The starting design is a nanobody that rests its binding loops and part of its framework against a mostly helical patch of an ankyrin repeat domain-containing protein from an unclassified Wolbachia.

Target: MNRFVTPQYFYRLINFRDQSSESTLLHQAVISNNTDAIEALLKYGANPLLKNKEGNIPLDLAQGNAREALIQSMKDQAQSKKKKVLDVIV

Starting nanobody: QVQLQESGGGLVQAGGSLRLSCAASGNNLSGAIMGWYRQAPGKEREFVAGIFLGILKRYADSVKGRFTISRDNAKNTVYLQMNSLKPEDTAVYYCAVFRFRSPNPDDYYDYWGQGTQVTVSS

Predicted starting complex, target first:
């Protein structure tokens, strides 16, 4: 059956854990040194604290430019959350 | 603004192969979804294949095992390798890019190429 695949379908898979490795897309972006994907994933709500099968979070695997991008993107998202909370009175 | 240029279409015998390319112009497209859709005469446009982040790939059931999507992040180019082509694969093939604007999955821009004709003769 040819399902119409929408952008929302892919978005719902952001925190998907691979069945064999339990790696997320963020783990894979870090391993491949794909700094633009790291930034995008965190912007789209990827959870950087999910462990793969070996018990590693993405930061545990990150080296060089990927590590710097991951840390900076996590700081940016933490700061954005803090600002949003301060701007909204519940 | 994103502009898309498809290439690689043409006429091929059944059982043959073609490789489609879609060059995207624009900044920071690595976070986008890029995909291929097709439209045969008298039919609605249908999904063929999509790639997210150069990693997550999905295919329509009718092409699974015969078509392979891939991406060259350095060139902002997505490819569709089409093997074991059948007459029913005859269609105009469109490249599409979806770029999310926010964490809301309904909040995205879509961009489409002009299409490239693929004709598979029996």
């Amino acid at each position: 059956m040819n399902r119409f695949v929408t952008p929302q379908y892919f978005y719902r898979l952001i925190n998907f854990r691979d069945q064999s490795s339990e790696s997320t897309l963020l783990h894979q972006a870090v391993i491949s040194n794909n700094t633009d994907a790291i930034e995008a994933l965190l912007k789209y709500g990827a959870n950087p604290l999910l462990k793969n099968k070996e018990g590693n979070i993405p930061l545990d695997l990150a080296q060089g430019n990927a590590r710097e991008a991951l840390i900076q993107s996590m700081k940016d998202q933490a700061q954005s959350k803090k600002k949003k909370v301060l701007d909204v009175i519940v | 603004q994103v502009q898309l240029q498809e290439s690689g279409g043409g006429l091929v015998q059944a059982g043959g192969s073609l490789r489609l390319s879609c060059a995207a112009s624009g900044n920071n497209l690595s976070g986008a979804i890029m995909g291929w859709y097709r439209q045969a005469p008298g039919k609605e446009r249908e999904f063929v294949a999509g790639i997210f982040l150069g990693i997550l790939k999905r295919y329509a059931d009718s092409v699974k095992g015969r078509f392979t999507i891939s991406r060259d992040n350095a060139k902002n180019t997505v490819y569709l390798q089409m093997n074991s082509l059948k007459p029913e694969d005859t269609a105009v093939y469109y490249c599409a890019v979806f770029r999310f604007r926010s964490p809301n999955p309904d909040d995205y821009y879509d961009y489409w190429g002009q299409g490239t004709q693929v004709t598979v003769s029996s």

Numbering runs sequentially along each chain, without an antibody scheme. CDR1 touches target Pro7, Phe10 and Asp36, while CDR2 covers a largely nonpolar surface that includes Phe10, Leu25 and Leu41. CDR3 lies along target Pro7, Gln8, Tyr11 and Tyr44, and the framework meets Phe4 and Val5. All structures and binding effects here are computed, not measured.

## Tryptophan at 52

What does F52W do in CDR2, where phenylalanine packs against target Phe10, Ile14, Leu25 and Tyr44? Predicted binding is improved, and this mutant becomes the current lead. Tryptophan gives up target Tyr44 but reaches Tyr11, and its broader ring probably covers this nonpolar patch more fully.

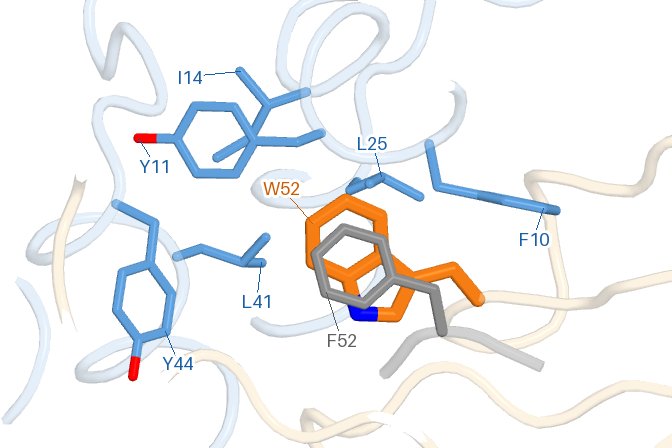
F52W near target Phe10, Tyr11, Ile14 and Leu25, with the old side chain gray, the new one orange and target residues blue. Here and below, any dashes link polar atoms that lie close in one sampled model; the description keeps to bonds found in a majority of the models.

## Serine at 53

How does L53S fare, replacing a CDR2 leucine that lies against target Ala37 and Leu41? It is predicted to be very harmful. No reliable binding arrangement emerges, perhaps because small, polar serine leaves a greasy surface uncovered.

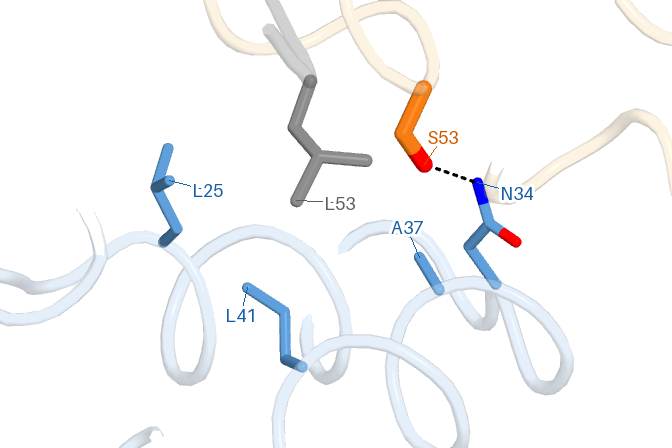
L53S beside target Leu25, Ala37 and Leu41.

## Serine at 33

What about I33S in CDR1, where isoleucine touches target Pro7 and Phe10? Predicted binding is sharply reduced, and the nanobody cannot be placed with confidence. Those target rings probably need a hydrocarbon partner, which serine cannot supply.

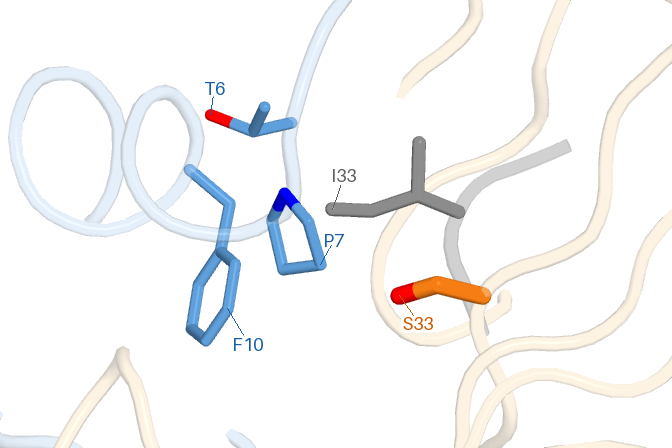
I33S beside target Pro7 and Phe10.

## Positions 100 and 105

What happens with F100V+P105R in CDR3? Phe100 packs against target Pro7, Tyr11 and Tyr44, with a backbone hydrogen bond to Tyr44, while Pro105 rests on target Gln8 and Tyr11.

The pair is predicted to be harmful. Val100 keeps only target Tyr11, Arg105 trades its packing for a backbone hydrogen bond to target Gln8, and binder Trp52 loses target Leu25. Thinner packing is a likely cause, though neither change can be singled out.

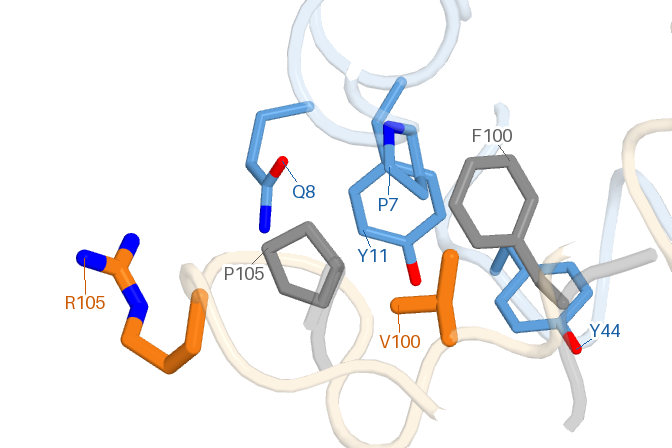
F100V+P105R near target Pro7, Gln8, Tyr11 and Tyr44.

## Positions 58 and 105

How does R58W+P105V turn out? Arg58 in CDR2 hydrogen-bonds to target Tyr9 and packs on Tyr9 and Phe10, and Pro105 meets target Gln8 and Tyr11.

Predicted binding is greatly reduced, with no dependable model of the complex. Tryptophan may crowd the site, or the loop may miss proline's rigidity.

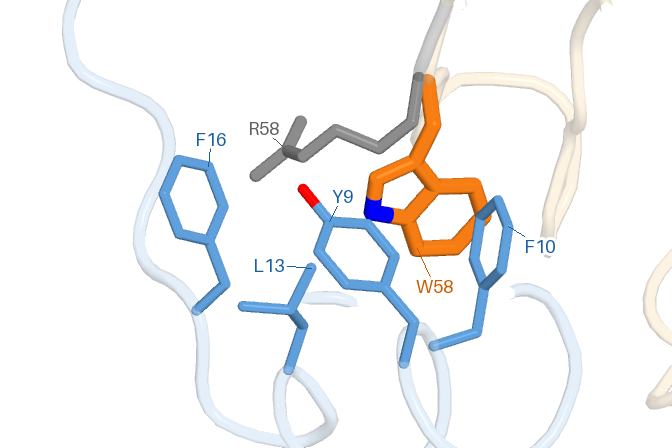
R58W near target Tyr9 and Phe10, with the mutant laid onto the earlier design's pose.

## Positions 52 and 55

What follows from W52F+I55V, when Trp52 covers target Phe10, Tyr11, Ile14 and Leu25, and Ile55 touches target Leu25 and Gln28? The combination is predicted to be very harmful, and its placement is uncertain. This mutant differs from the starting design only by Val55, so shortening that side chain probably adds to the cost of losing tryptophan.

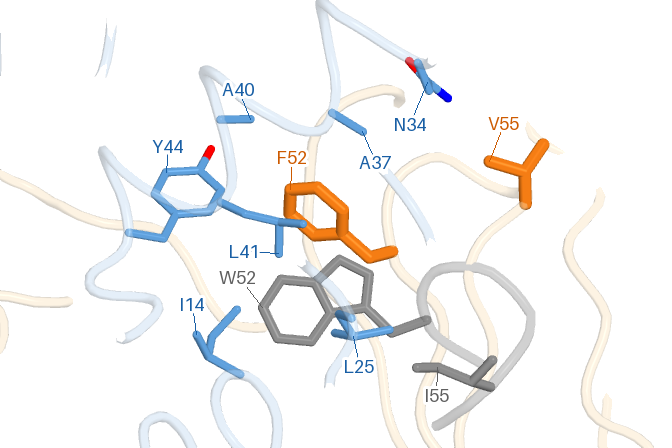
W52F+I55V, with target Ile14, Leu25, Leu41 and Tyr44.

## Glycine at 100

What does F100G do, removing the ring that meets target Pro7, Tyr11 and Tyr44? Predicted binding is reduced. Glycine only grazes the tyrosines, binder Ile55 loses target Gln28, and binder Pro103 loses its backbone hydrogen bond to target Tyr11. The ring seems both to provide packing and to steady other contacts.

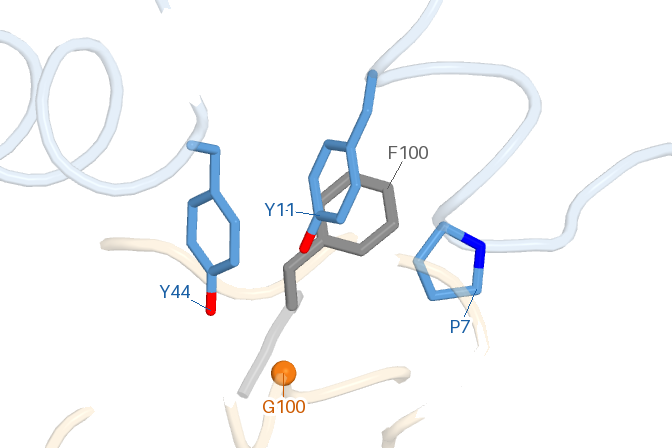
F100G near target Pro7, Tyr11 and Tyr44.

## Positions 58 and 98

How does R58I+F98V compare? Arg58 contacts target Tyr9 and Phe10, hydrogen-bonding to the former, and Phe98 in CDR3 touches target Pro7.

The pair is predicted to be harmless, but the current lead stays. Both new residues keep the old packing partners, although the hydrogen bond disappears, binder Trp52 loses target Leu25 and binder Leu56 loses target Phe10. That bond appears dispensable, though the changes could be offsetting each other.

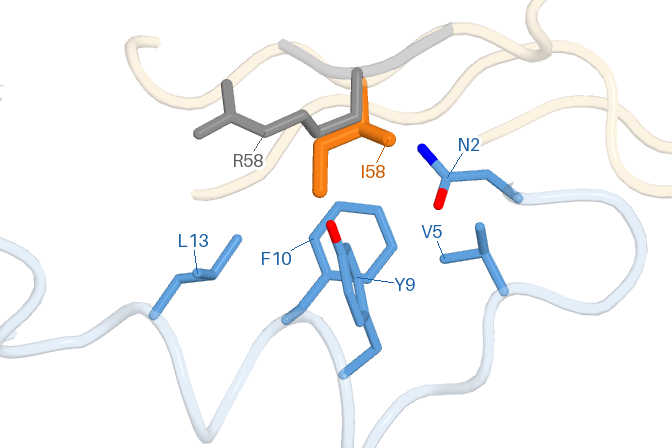
R58I near target Tyr9 and Phe10, with the old binder laid onto the new pose.

## Positions 98 and 105

And F98V+P105M, which replaces Phe98 against target Pro7 and Pro105 against target Gln8 and Tyr11? Predicted binding is severely reduced, leaving no trustworthy pose. Val98 is tolerated alongside Ile58, so suspicion falls on the loss of proline, although that change is never tested alone.

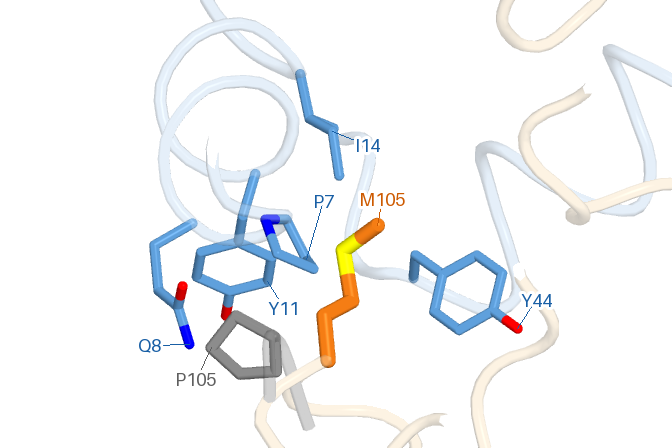
P105M near target Pro7, Gln8 and Tyr11.

## Methionine at 52

What does W52M make of tryptophan's site on target Phe10, Tyr11, Ile14 and Leu25? It is predicted to be very harmful, and no convincing complex results. Methionine is nonpolar but slim and flexible, suggesting that the site rewards a broad, rigid ring.

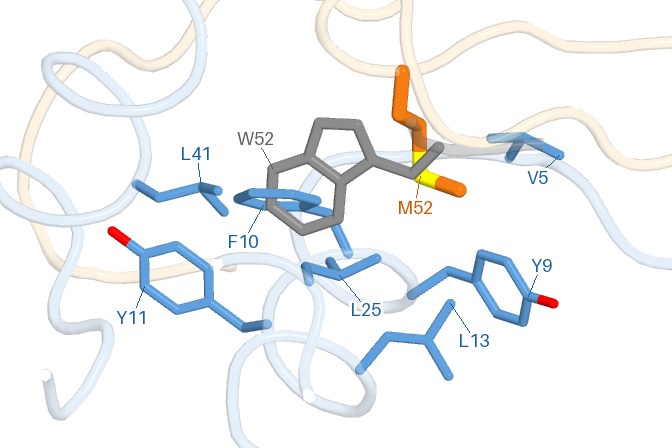
W52M near target Phe10, Tyr11 and Leu25.

## Phenylalanine at 53

How does L53F affect the spot where leucine meets target Ala37 and Leu41? The change is predicted to be helpful, and the current lead now carries Trp52 and Phe53. The ring keeps both partners and adds target Leu25, Ala40 and Tyr44, apparently filling nonpolar space that leucine leaves open.

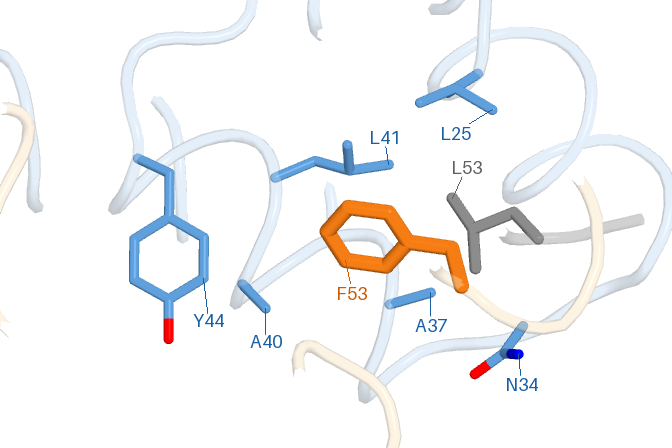
L53F among target Leu25, Ala37, Ala40, Leu41 and Tyr44.

## Methionine at 30

What comes of S30M in CDR1, where serine touches target Asp36? Predicted binding is essentially unchanged, so the change is not kept. Methionine also reaches target Ala37, but that extra packing seems too modest to matter.

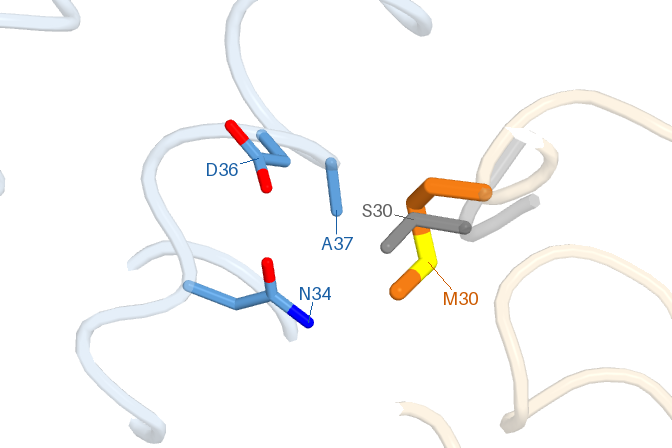
S30M beside target Asp36 and Ala37.

## Positions 30 and 58

What about S30M+R58I? Ser30 touches target Asp36, while Arg58 hydrogen-bonds to target Tyr9 and packs on Tyr9, Phe10 and Leu13.

Predicted binding is improved, and both changes join the current lead. Met30 spans target Asp36, Ala37 and Ala40, and Ile58 packs on target Tyr9 and Phe10. Binder Phe53 exchanges target Ala37 for Ile14, binder Ile55 gains target Ala29, and binder Pro103 loses its hydrogen bond to target Tyr11. Since S30M alone is neutral, Ile58 probably tips the balance, perhaps with help from Met30. A compact, uncharged side chain may suit the target's aromatic rings.

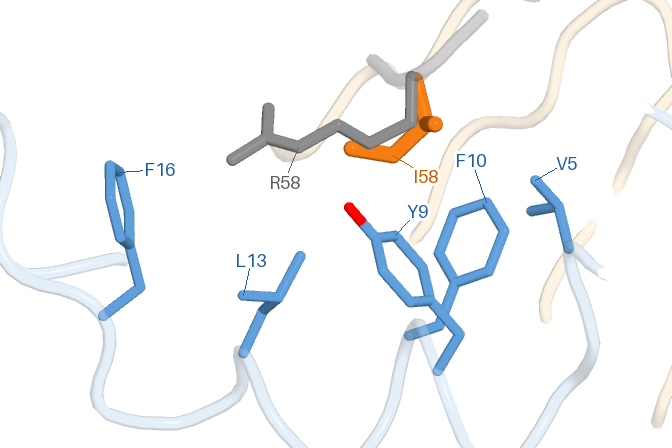
R58I near target Tyr9, Phe10 and Leu13.

## Positions 58 and 102

Where does I58L+S102L leave the design? Ile58 rests on target Tyr9 and Phe10, and Ser102 in CDR3 only brushes target Tyr11 and Tyr44.

The pair is predicted to be harmless and is not carried forward. Leu58 adds target Leu13, and Leu102 packs on target Lys43 and Tyr44. However, binder Phe100 loses its hydrogen bond to target Tyr44, and the contacts around target Gln8 rearrange, so gains and losses may cancel.

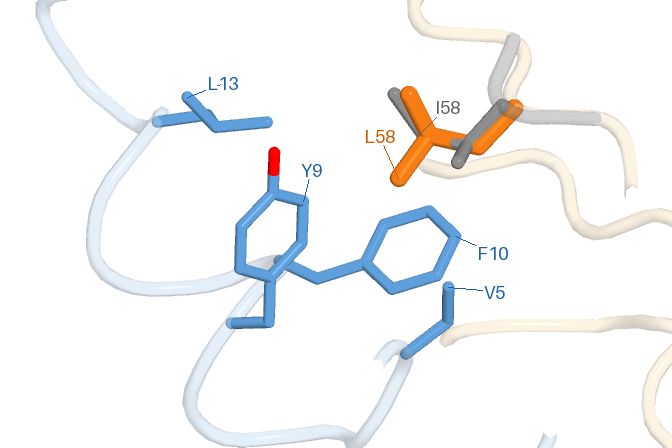
I58L near target Tyr9, Phe10 and Leu13.

## Isoleucine at 100

How does F100I fare in place of the ring against target Pro7, Tyr11 and Tyr44? Predicted binding is greatly reduced. Isoleucine keeps both tyrosines and the backbone hydrogen bond to Tyr44, but misses Pro7, as valine and glycine do. That shared loss may matter, yet the contacts do not explain so large a drop, especially with packing gained elsewhere.

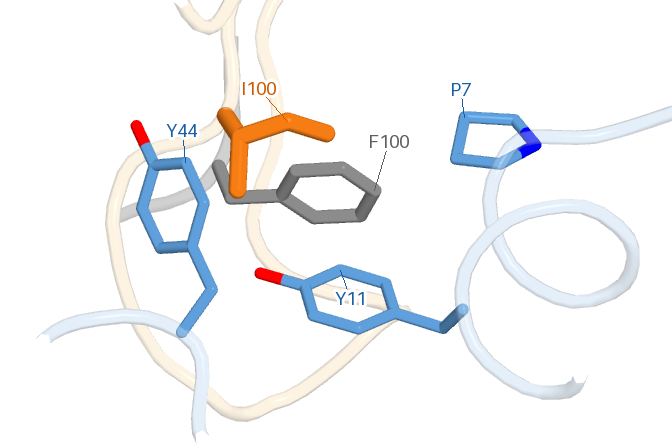
F100I near target Pro7, Tyr11 and Tyr44.

## Phenylalanine at 52

What does W52F do alone, now that tryptophan touches target Phe10, Tyr11 and Ile14? It is predicted to be very harmful. Phenylalanine holds only Phe10, and binder Phe53 loses target Leu25, although binder Pro103 regains its hydrogen bond to target Tyr11. The smaller ring apparently cannot span the same surface.

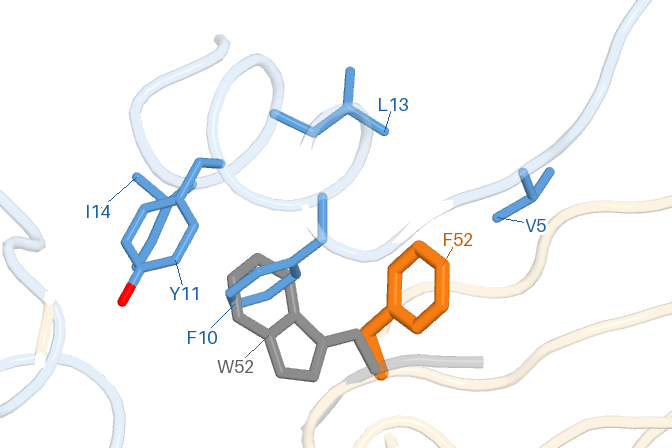
W52F near target Phe10, Tyr11 and Ile14.

## Positions 53 and 108

What results from F53Y+Y108V? Phe53 sits against target Ile14, Leu25, Ala40 and Leu41, and Tyr108 in CDR3 touches target Pro7.

Predicted binding is sharply reduced, and the nanobody shifts on the target. Tyr53 now meets target Leu25, Gln28 and Ala29, Val108 still touches target Pro7, and binder Met30 loses target Asp36 and Ala37. Tyrosine's hydroxyl may be unwelcome in the nonpolar site, but the smaller residue at 108 could also contribute.

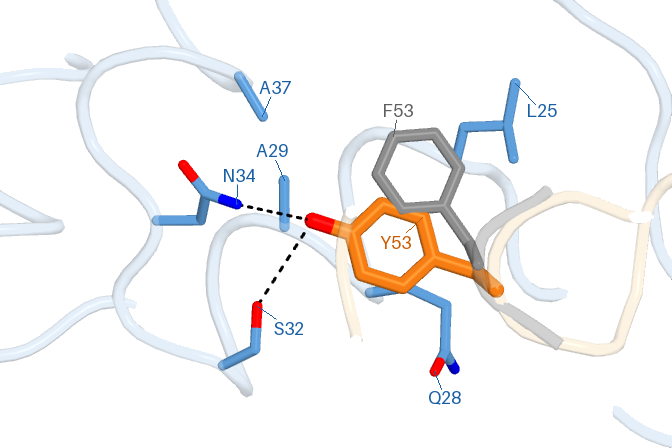
F53Y near target Leu25, Gln28 and Ala29, with the old binder laid onto the new pose.

## The resulting design

The best design overall carries S30M+F52W+L53F+R58I. Its predicted binding is greatly improved over the start, and its interface is modelled with confidence.

Final nanobody: QVQLQESGGGLVQAGGSLRLSCAASGNNLMGAIMGWYRQAPGKEREFVAGIWFGILKIYADSVKGRFTISRDNAKNTVYLQMNSLKPEDTAVYYCAVFRFRSPNPDDYYDYWGQGTQVTVSS

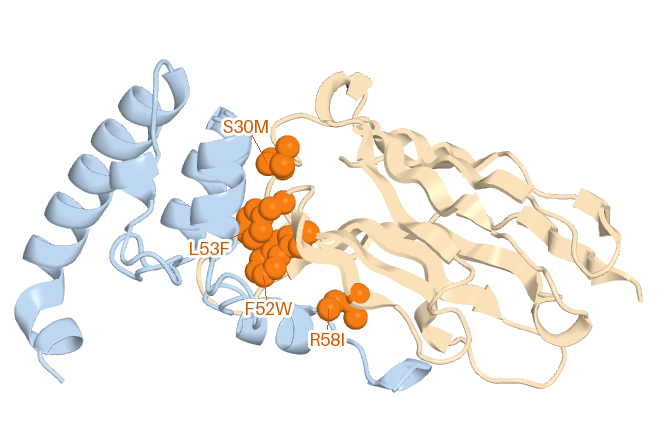
The final complex, with the target pale blue, the binder pale orange and side chains that differ from the start as orange spheres.

The predictions favor broad nonpolar coverage, with large aromatic side chains at the center. They prefer binder Trp52 against target Phe10, Tyr11 and Ile14, binder Phe53 against target Ile14, Leu25, Ala40 and Leu41, and binder Phe100 against target Pro7, Tyr11 and Tyr44.

Around these rings, they favor aliphatic side chains: binder Ile33 on target Pro7 and Phe10, isoleucine or leucine at 58 on target Tyr9 and Phe10, and probably Ile55 on target Leu25. Binder Met30 fits beside target Ala37 and Ala40 but shows no benefit alone. Binder Pro105 looks worth keeping, though the evidence comes only from paired changes.

The predictions argue against serine at binder positions 33 and 53, against smaller side chains at 52 and 100, even nonpolar ones, and more tentatively against tyrosine at 53.